Student: Which surface does this nanobody cover on its target, the bacterial RNA-binding protein KhpA?

The target sequence is: MFKELVEQIAKAIADHPDKVQVTEVVGERTCVLELRVAPEDLGKIIGRQGRTARAIRTILSAAATKQGKRAVLEILE

The starting nanobody is: QVQLQESGGGLVQAGGSLRLSCAGSGRMSGLVLMAWFRQAPGKEREFVSSISWSRGSTVYRDSVKGRFTIARDNAANAVYLQMNSLKPEDTAVYYCAAFFSGNDDAYWGQGTQVTVSS

This is the structural model for those sequences.
């Protein structure tokens, strides 16, 4: 679910949705979502003053609350 | 400023159906995704479904897959949640949310009550 949600949002923003890759690394209490995009899309994913990345993290956090886990988004180059 | 208004909630017997609507008004430019969340009494808010605005791709929580269908109407700035085969555990206040690029947070509606009796 978290992987699909991050993929959905990133593909909606990116000019190159076919290059969006999300890897889920599952720990006991933390799920890390590693997001890779085309280099030319990185600025769109982060957004001005990081606002878009923060908003993505807010949605992911809201989605994770019920499951007793913490979901963390890592945006990779 | 964006405003979201939900409607379509109510009381329904188990096995029944409801269709929720969420209409957005105000400045809708930059809309990336609309979603439904729900919150049962005494519980945390949980994700139900989302739809990307431009591409129409959908995500569902596992417990509603095959029973709920999210749809959008871009011209009306609206999303819908068709809820079929309802169960008592679906009882909650359902909230609409809109996510915009360039914003720090999502916009939320006031919620609509769904009650499923056994």
């Amino acid at each position: 679910m978290f992987k699909e949600l991050v993929e959905q949002i990133a593909k909606a923003i990116a000019d190159h949705p076919d290059k969006v890759q999300v890897t889920e690394v599952v720990g006991e209490r933390t799920c890390v979502l590693e997001l890779r995009v085309a280099p030319e899309d990185l600025g769109k994913i982060i957004g001005r003053q990081g606002r878009t990345a923060r908003a993505i993290r807010t949605i992911l956090s809201a989605a994770a609350t019920k499951q007793g886990k913490r979901a963390v988004l890592e945006i990779l180059e | 400023q964006v405003q979201l208004q939900e409607s379509g909630g109510g009381l329904v017997q188990a096995g029944g159906s409801l269709r929720l609507s969420c209409a957005g008004s105000g400045r809708m430019s930059g809309l990336v995704l609309m979603a439904w969340f729900r919150q049962a009494p005494g519980k945390e808010r949980e994700f139900v479904s989302s739809i990307s605005w431009s591409r129409g791709s959908t995500v569902y929580r596992d417990s509603v897959k095959g029973r709920f269908t999210i749809a959008r109407d871009n011209a009306a700035n609206a999303v819908y949640l068709q809820m079929n085969s309802l169960k008592p555990e679906d009882t909650a206040v359902y909230y609409c949310a809109a996510f915009f690029s360039g914003n720090d947070d999502a916009y939320w509606g006031q919620g609509t009550q769904v009650t499923v009796s056994s």

Tutor: It covers a mostly helical face, where the target's hydrophobic Leu5, Ile9, Ile13 and Ile59 lie alongside polar Gln8 and charged Arg51 and Arg54. Numbering is sequential along each chain, with no antibody scheme. All structures and binding changes here are computed rather than measured. Each variant is compared with the template, the best design so far.

Student: How does the binder's Arg55→Ser look for binding?

Tutor: Unremarkable, with predicted binding about unchanged. This CDR2 arginine rests against the target's Pro17, while serine makes no lasting contact. That contact alone seems to be worth little, and the template keeps arginine.

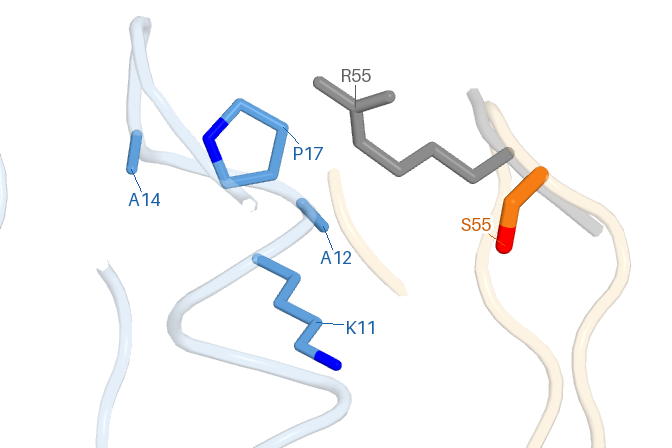
Arg55→Ser, with the old side chain in gray, the new in orange, and target Lys11, Ala12 and Pro17 in blue. Each close-up shows one of several predicted models, with close polar atoms joined by dashes; a bond that most other predictions lack is treated as absent in the text.

Student: Is binding stronger or weaker with Ser52→His?

Tutor: Much weaker, by prediction. Ser52 in CDR2 only grazes the target's Gln8 and Ala12, and with histidine no reliable binding arrangement emerges. The ring may need more room than there is.

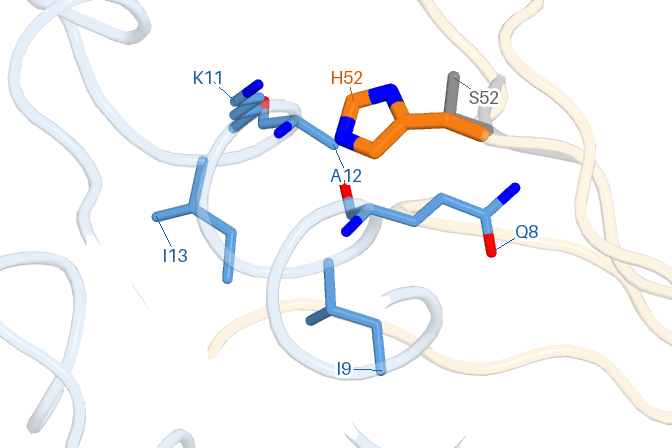
Ser52→His laid onto the template's pose, near target Gln8 and Ala12.

Student: Is Ser50→Glu expected to increase affinity?

Tutor: No, a large decrease is expected. Ser50 in CDR2 hydrogen-bonds to the target's Gln8 through both backbone and side chain. The variant cannot be placed with confidence, perhaps because a long, charged side chain disrupts that close pairing.

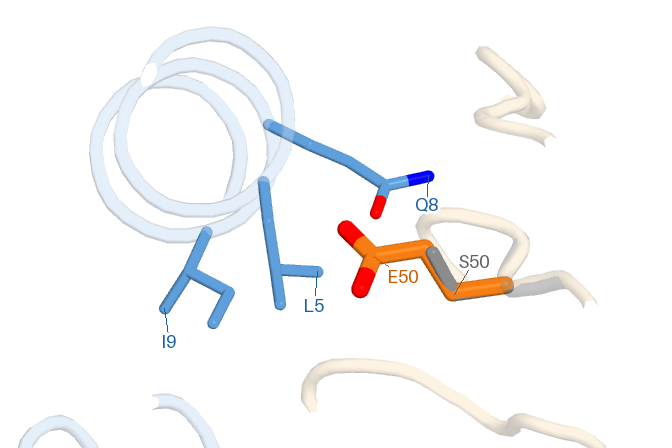
Ser50→Glu laid onto the template's pose, near target Leu5, Gln8 and Ile9.

Student: How does Val59→Thr look?

Tutor: Poor; predicted binding deteriorates sharply. Val59 in CDR2 lies against the target's Glu4, Leu5 and Gln8, whereas the variant's placement is uncertain. Threonine has nearly the same shape but trades a methyl for a hydroxyl, so nonpolar character probably matters here.

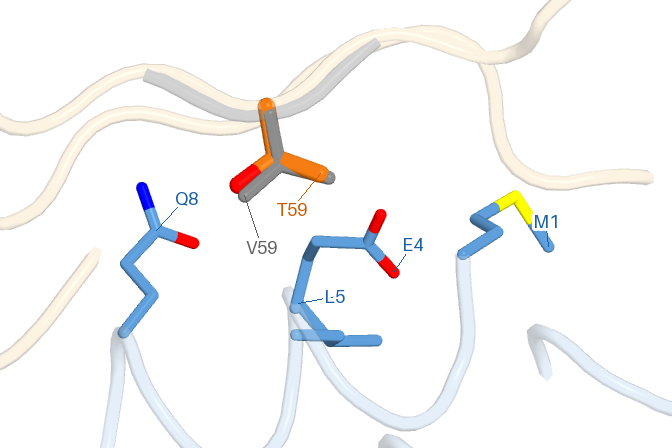
Val59→Thr laid onto the template's pose, near target Glu4, Leu5 and Gln8.

Student: Stronger or weaker with Leu33→Phe?

Tutor: Far weaker in the model. Leu33 in CDR1 nestles against the target's Gln8 and Ile9, and phenylalanine yields no dependable complex. Both are hydrophobic, so the ring's bulk or shape is the likely trouble.

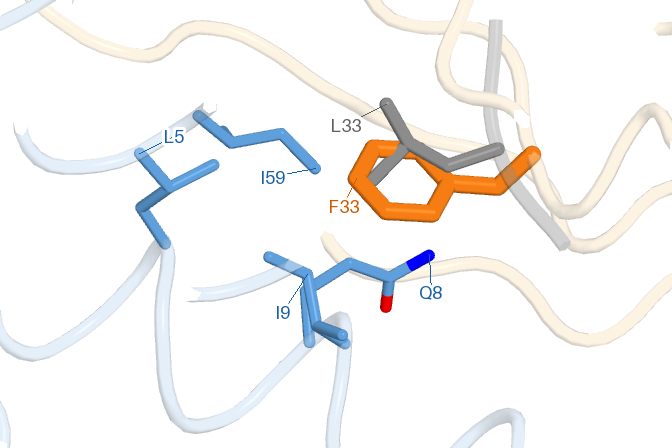
Leu33→Phe with target Leu5, Gln8, Ile9 and Ile59.

Student: Should Phe99→Arg raise affinity?

Tutor: No, a steep fall is expected. Phe99 in CDR3 covers the target's Ile59, and the arginine variant has no convincing fit. Burying a charge against that hydrophobic side chain is presumably costly.

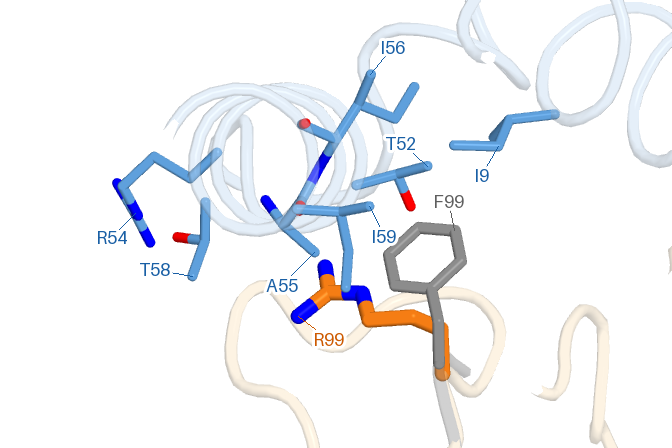
Phe99→Arg laid onto the template's pose, near target Ala55, Thr58 and Ile59.

Student: What is the outlook for Val32→Ile?

Tutor: Promising: predicted binding improves. Both residues touch the target's Ile13 from CDR1, and isoleucine's extra carbon may fill that hydrophobic contact more fully. Ile32 joins the template.

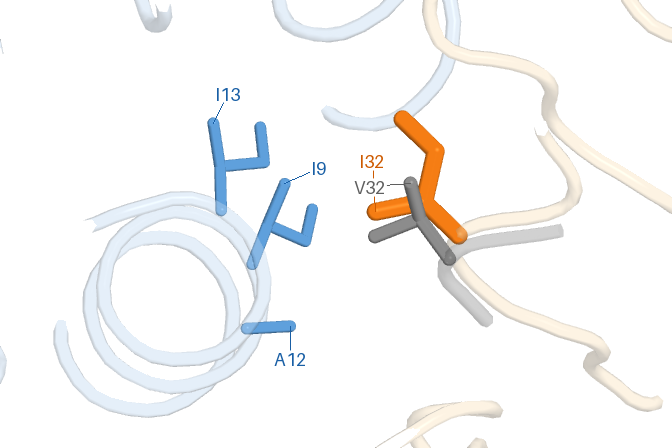
Val32→Ile with target Ile9, Ala12 and Ile13.

Student: Does Val59→Asn make binding stronger or weaker?

Tutor: Much weaker, as modelled. In this template valine contacts the target's Glu4 and Gln8, and asparagine leaves the binder without a trustworthy position. Like threonine, it suggests that a polar group is a poor substitute for valine's packing.

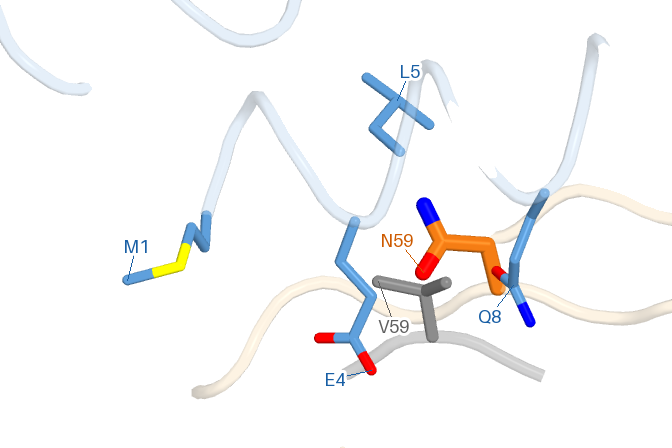
Val59→Asn with target Glu4, Leu5 and Gln8.

Student: With Ile32 in place, is Ser50→Glu expected to increase affinity?

Tutor: No, a large decrease is expected again. Serine still has its hydrogen bonds to the target's Gln8, and glutamate still gives no reliable complex. The gain in CDR1 apparently does nothing to accommodate it.

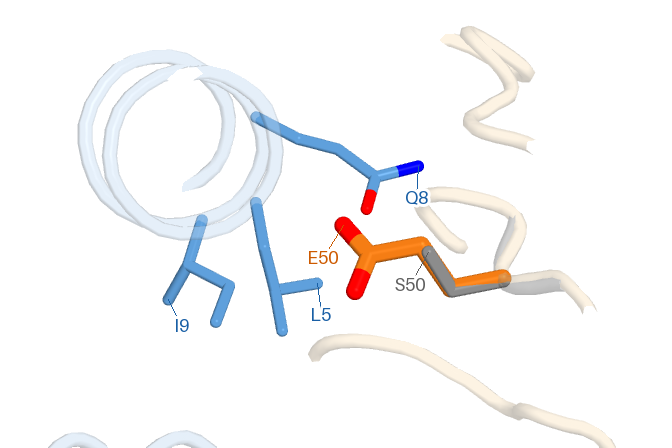
Ser50→Glu laid onto the Ile32 template's pose, near target Leu5, Gln8 and Ile9.

Student: How does Ser52→Asn look for binding?

Tutor: Poor, with a large predicted loss. Serine just brushes the target's Gln8 and Ala12, yet even this modest enlargement leaves the pose in doubt. A light contact need not mean spare room.

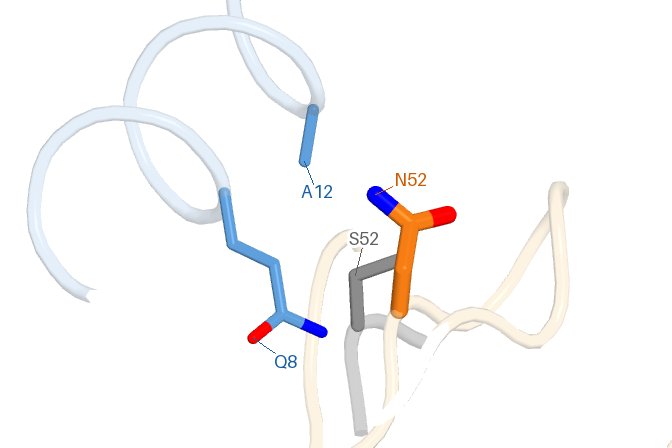
Ser52→Asn with target Gln8 and Ala12.

Student: Which word fits Ser50→Gly, stronger or weaker?

Tutor: Weaker, by a wide predicted margin. Glycine removes the hydroxyl that bonds to the target's Gln8, and no clear binding mode remains. Since both lengthening and deleting the side chain fare badly, serine's short polar reach seems important.

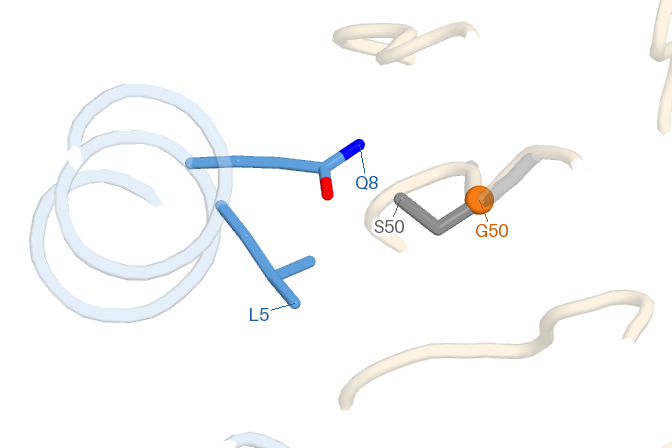
Ser50→Gly laid onto the template's pose, near target Leu5 and Gln8.

Student: Is Asp104→Pro expected to raise affinity?

Tutor: Yes, an increase is expected. Asp104 in CDR3 lies against the target's Arg54, forms a salt bridge with it, and makes a backbone hydrogen bond to Thr58. Proline gives up the salt bridge, keeps the rest and also touches the target's Arg51. Its ring may steady the loop while packing against the arginines. Pro104 is carried forward with Ile32.

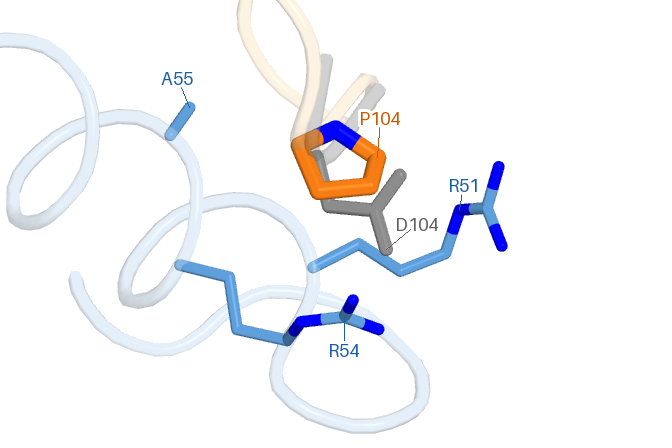
Asp104→Pro with target Arg51, Arg54 and Ala55.

Student: How does Arg55→Thr look?

Tutor: Poor; modelled binding deteriorates. In the current template Arg55 reaches the target's Lys11 and Ala12 as well as Pro17, so it may have more to lose than before. Threonine holds none of these steadily, and the binder's Phe99 also loses touch with the target's Thr58.

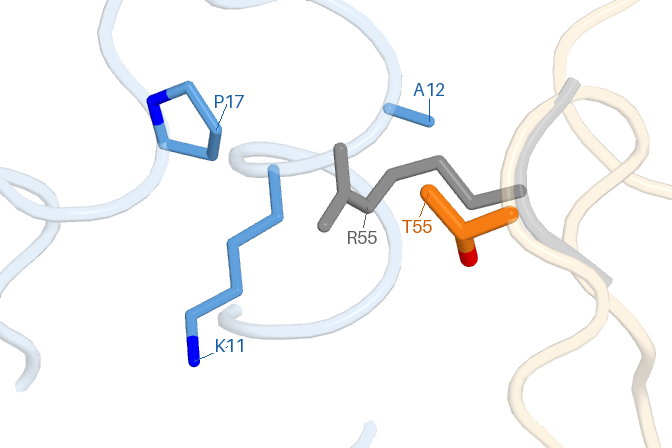
Arg55→Thr with target Lys11, Ala12 and Pro17.

Student: Stronger or weaker with Arg55→Leu?

Tutor: Neither; predicted binding is about equal. Leucine keeps the target's Lys11 and Ala12 but misses Pro17, suggesting that packing matters more than charge here. The template retains Arg55.

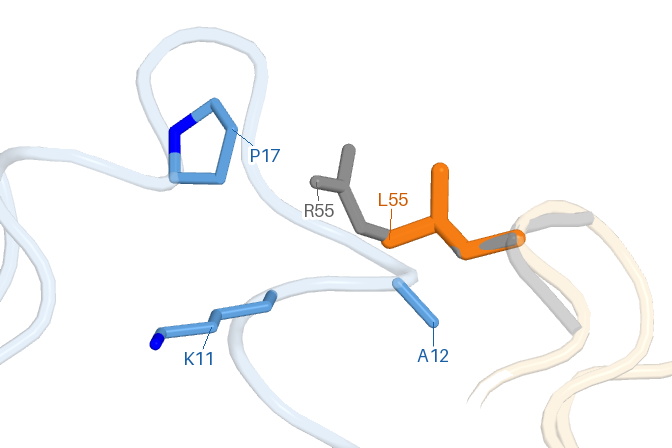
Arg55→Leu with target Lys11, Ala12 and Pro17.

Student: Should Pro104→Ile increase affinity?

Tutor: No, a large drop is expected. Isoleucine preserves the contact with the target's Arg54 and the backbone bond to Thr58, but loses Arg51. The binder's Leu33 also parts from the target's Ile59. Being nonpolar is apparently not enough to replace proline.

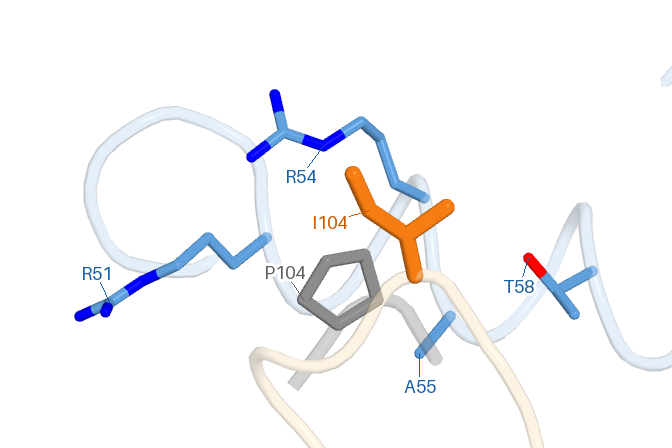
Pro104→Ile with target Arg51, Arg54 and Thr58.

Student: What is the outlook for Ser52→Arg?

Tutor: Poor; computed binding deteriorates greatly. Serine now sits against the target's Gln8, and the arginine variant finds no credible placement. As with histidine and asparagine, crowding is a plausible cause.

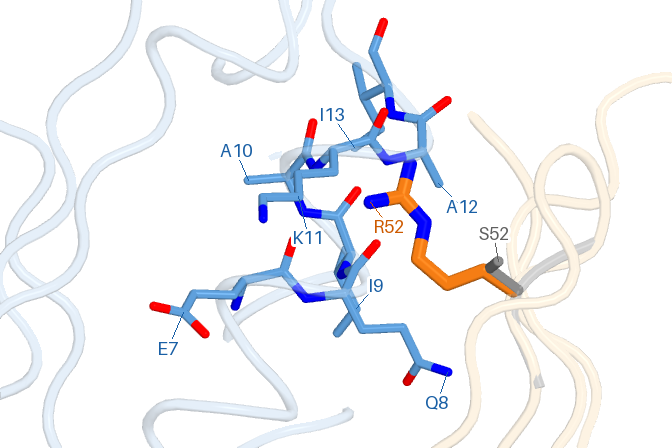
Ser52→Arg laid onto the template's pose, near target Gln8, Lys11 and Ala12.

Student: Is binding stronger or weaker with Pro104→Glu?

Tutor: Far weaker, by prediction. Glutamate keeps the backbone bond to the target's Thr58 and adds a salt bridge to the Arg54 contact, but loses Arg51. Elsewhere, binder Leu33 loses target Ile9, and binder Phe99 loses target Thr58. A charge pair seemingly cannot make up for proline's shape and the packing around it.

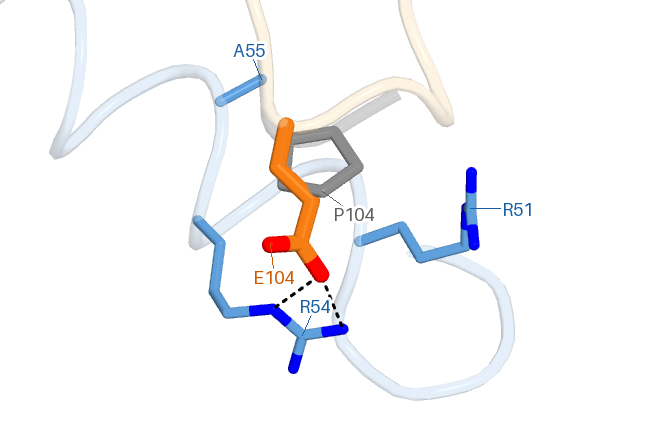
Pro104→Glu with target Arg51, Arg54 and Ala55.

Student: Is Phe99→Leu expected to increase affinity?

Tutor: Yes, a gain is expected. Phenylalanine touches the target's Thr58 and Ile59, while leucine meets Ile9, Ala55 and Ile59. In the binder's framework, Phe37 gains target Ile59 and Trp108 gains target Ala62, although Leu33 in CDR1 loses Ile59. A smaller side chain that is still hydrophobic may let the surfaces settle together. Leu99 enters the template.

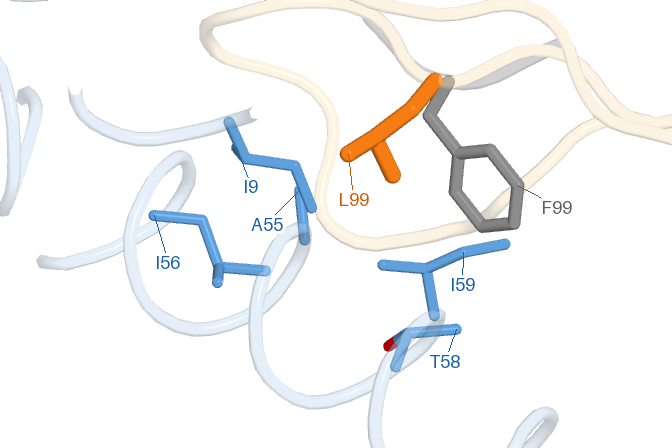
Phe99→Leu with target Ile9, Ala55, Thr58 and Ile59.

Student: How does Arg55→Phe look for binding?

Tutor: Poor; predicted binding declines. The ring keeps the target's Lys11 and Pro17 but loses Ala12. Threonine also loses Ala12 while leucine retains it, so that contact may be the useful one.

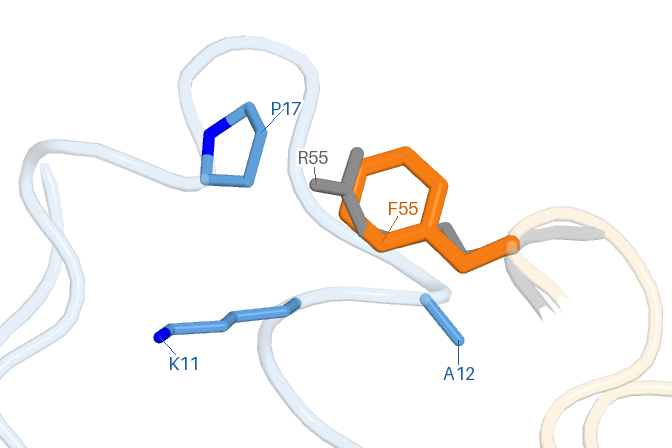
Arg55→Phe with target Lys11, Ala12 and Pro17.

Student: Which design is best overall?

Tutor: The one carrying Val32→Ile, Asp104→Pro and Phe99→Leu. With these mutations it is predicted to bind far better than the starting nanobody, and its interface is modelled with confidence.

Its sequence is: QVQLQESGGGLVQAGGSLRLSCAGSGRMSGLILMAWFRQAPGKEREFVSSISWSRGSTVYRDSVKGRFTIARDNAANAVYLQMNSLKPEDTAVYYCAALFSGNPDAYWGQGTQVTVSS

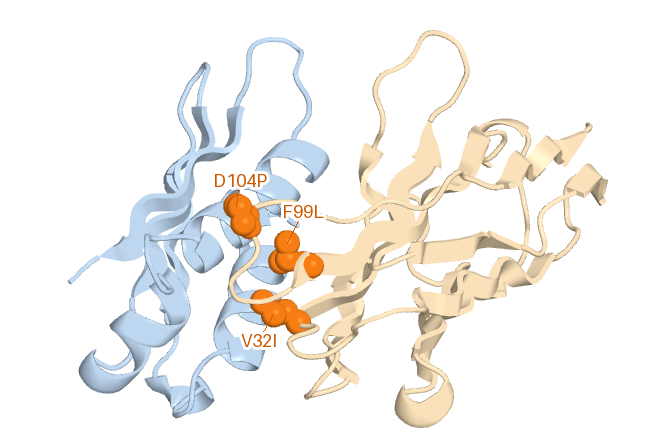
The final complex, with the target in pale blue, the binder in pale orange, and the changed side chains Ile32, Leu99 and Pro104 as orange spheres.

Student: What does this target want from a binder?

Tutor: The predictions favor well-fitted aliphatic side chains over the target's Ile9, Ile13 and Ile59, supplied by the binder's Ile32, Leu33 and Leu99. Framework aromatics Phe37, Phe47 and Trp108 extend that cover, though no variant tests them.

Around the target's Gln8, they favor a binder with hydrogen-bonding Ser50, small Ser52 and nonpolar Val59. Beside the target's Arg51 and Arg54, they prefer proline at binder position 104, even over a salt bridge. Binder position 55 takes arginine or leucine, both of which reach the target's Lys11 and Ala12.

In the binder, the predictions argue against phenylalanine at 33, arginine at 99, glutamate or glycine at 50, larger residues at 52, polar ones at 59, threonine or phenylalanine at 55, and isoleucine or an acidic residue at 104.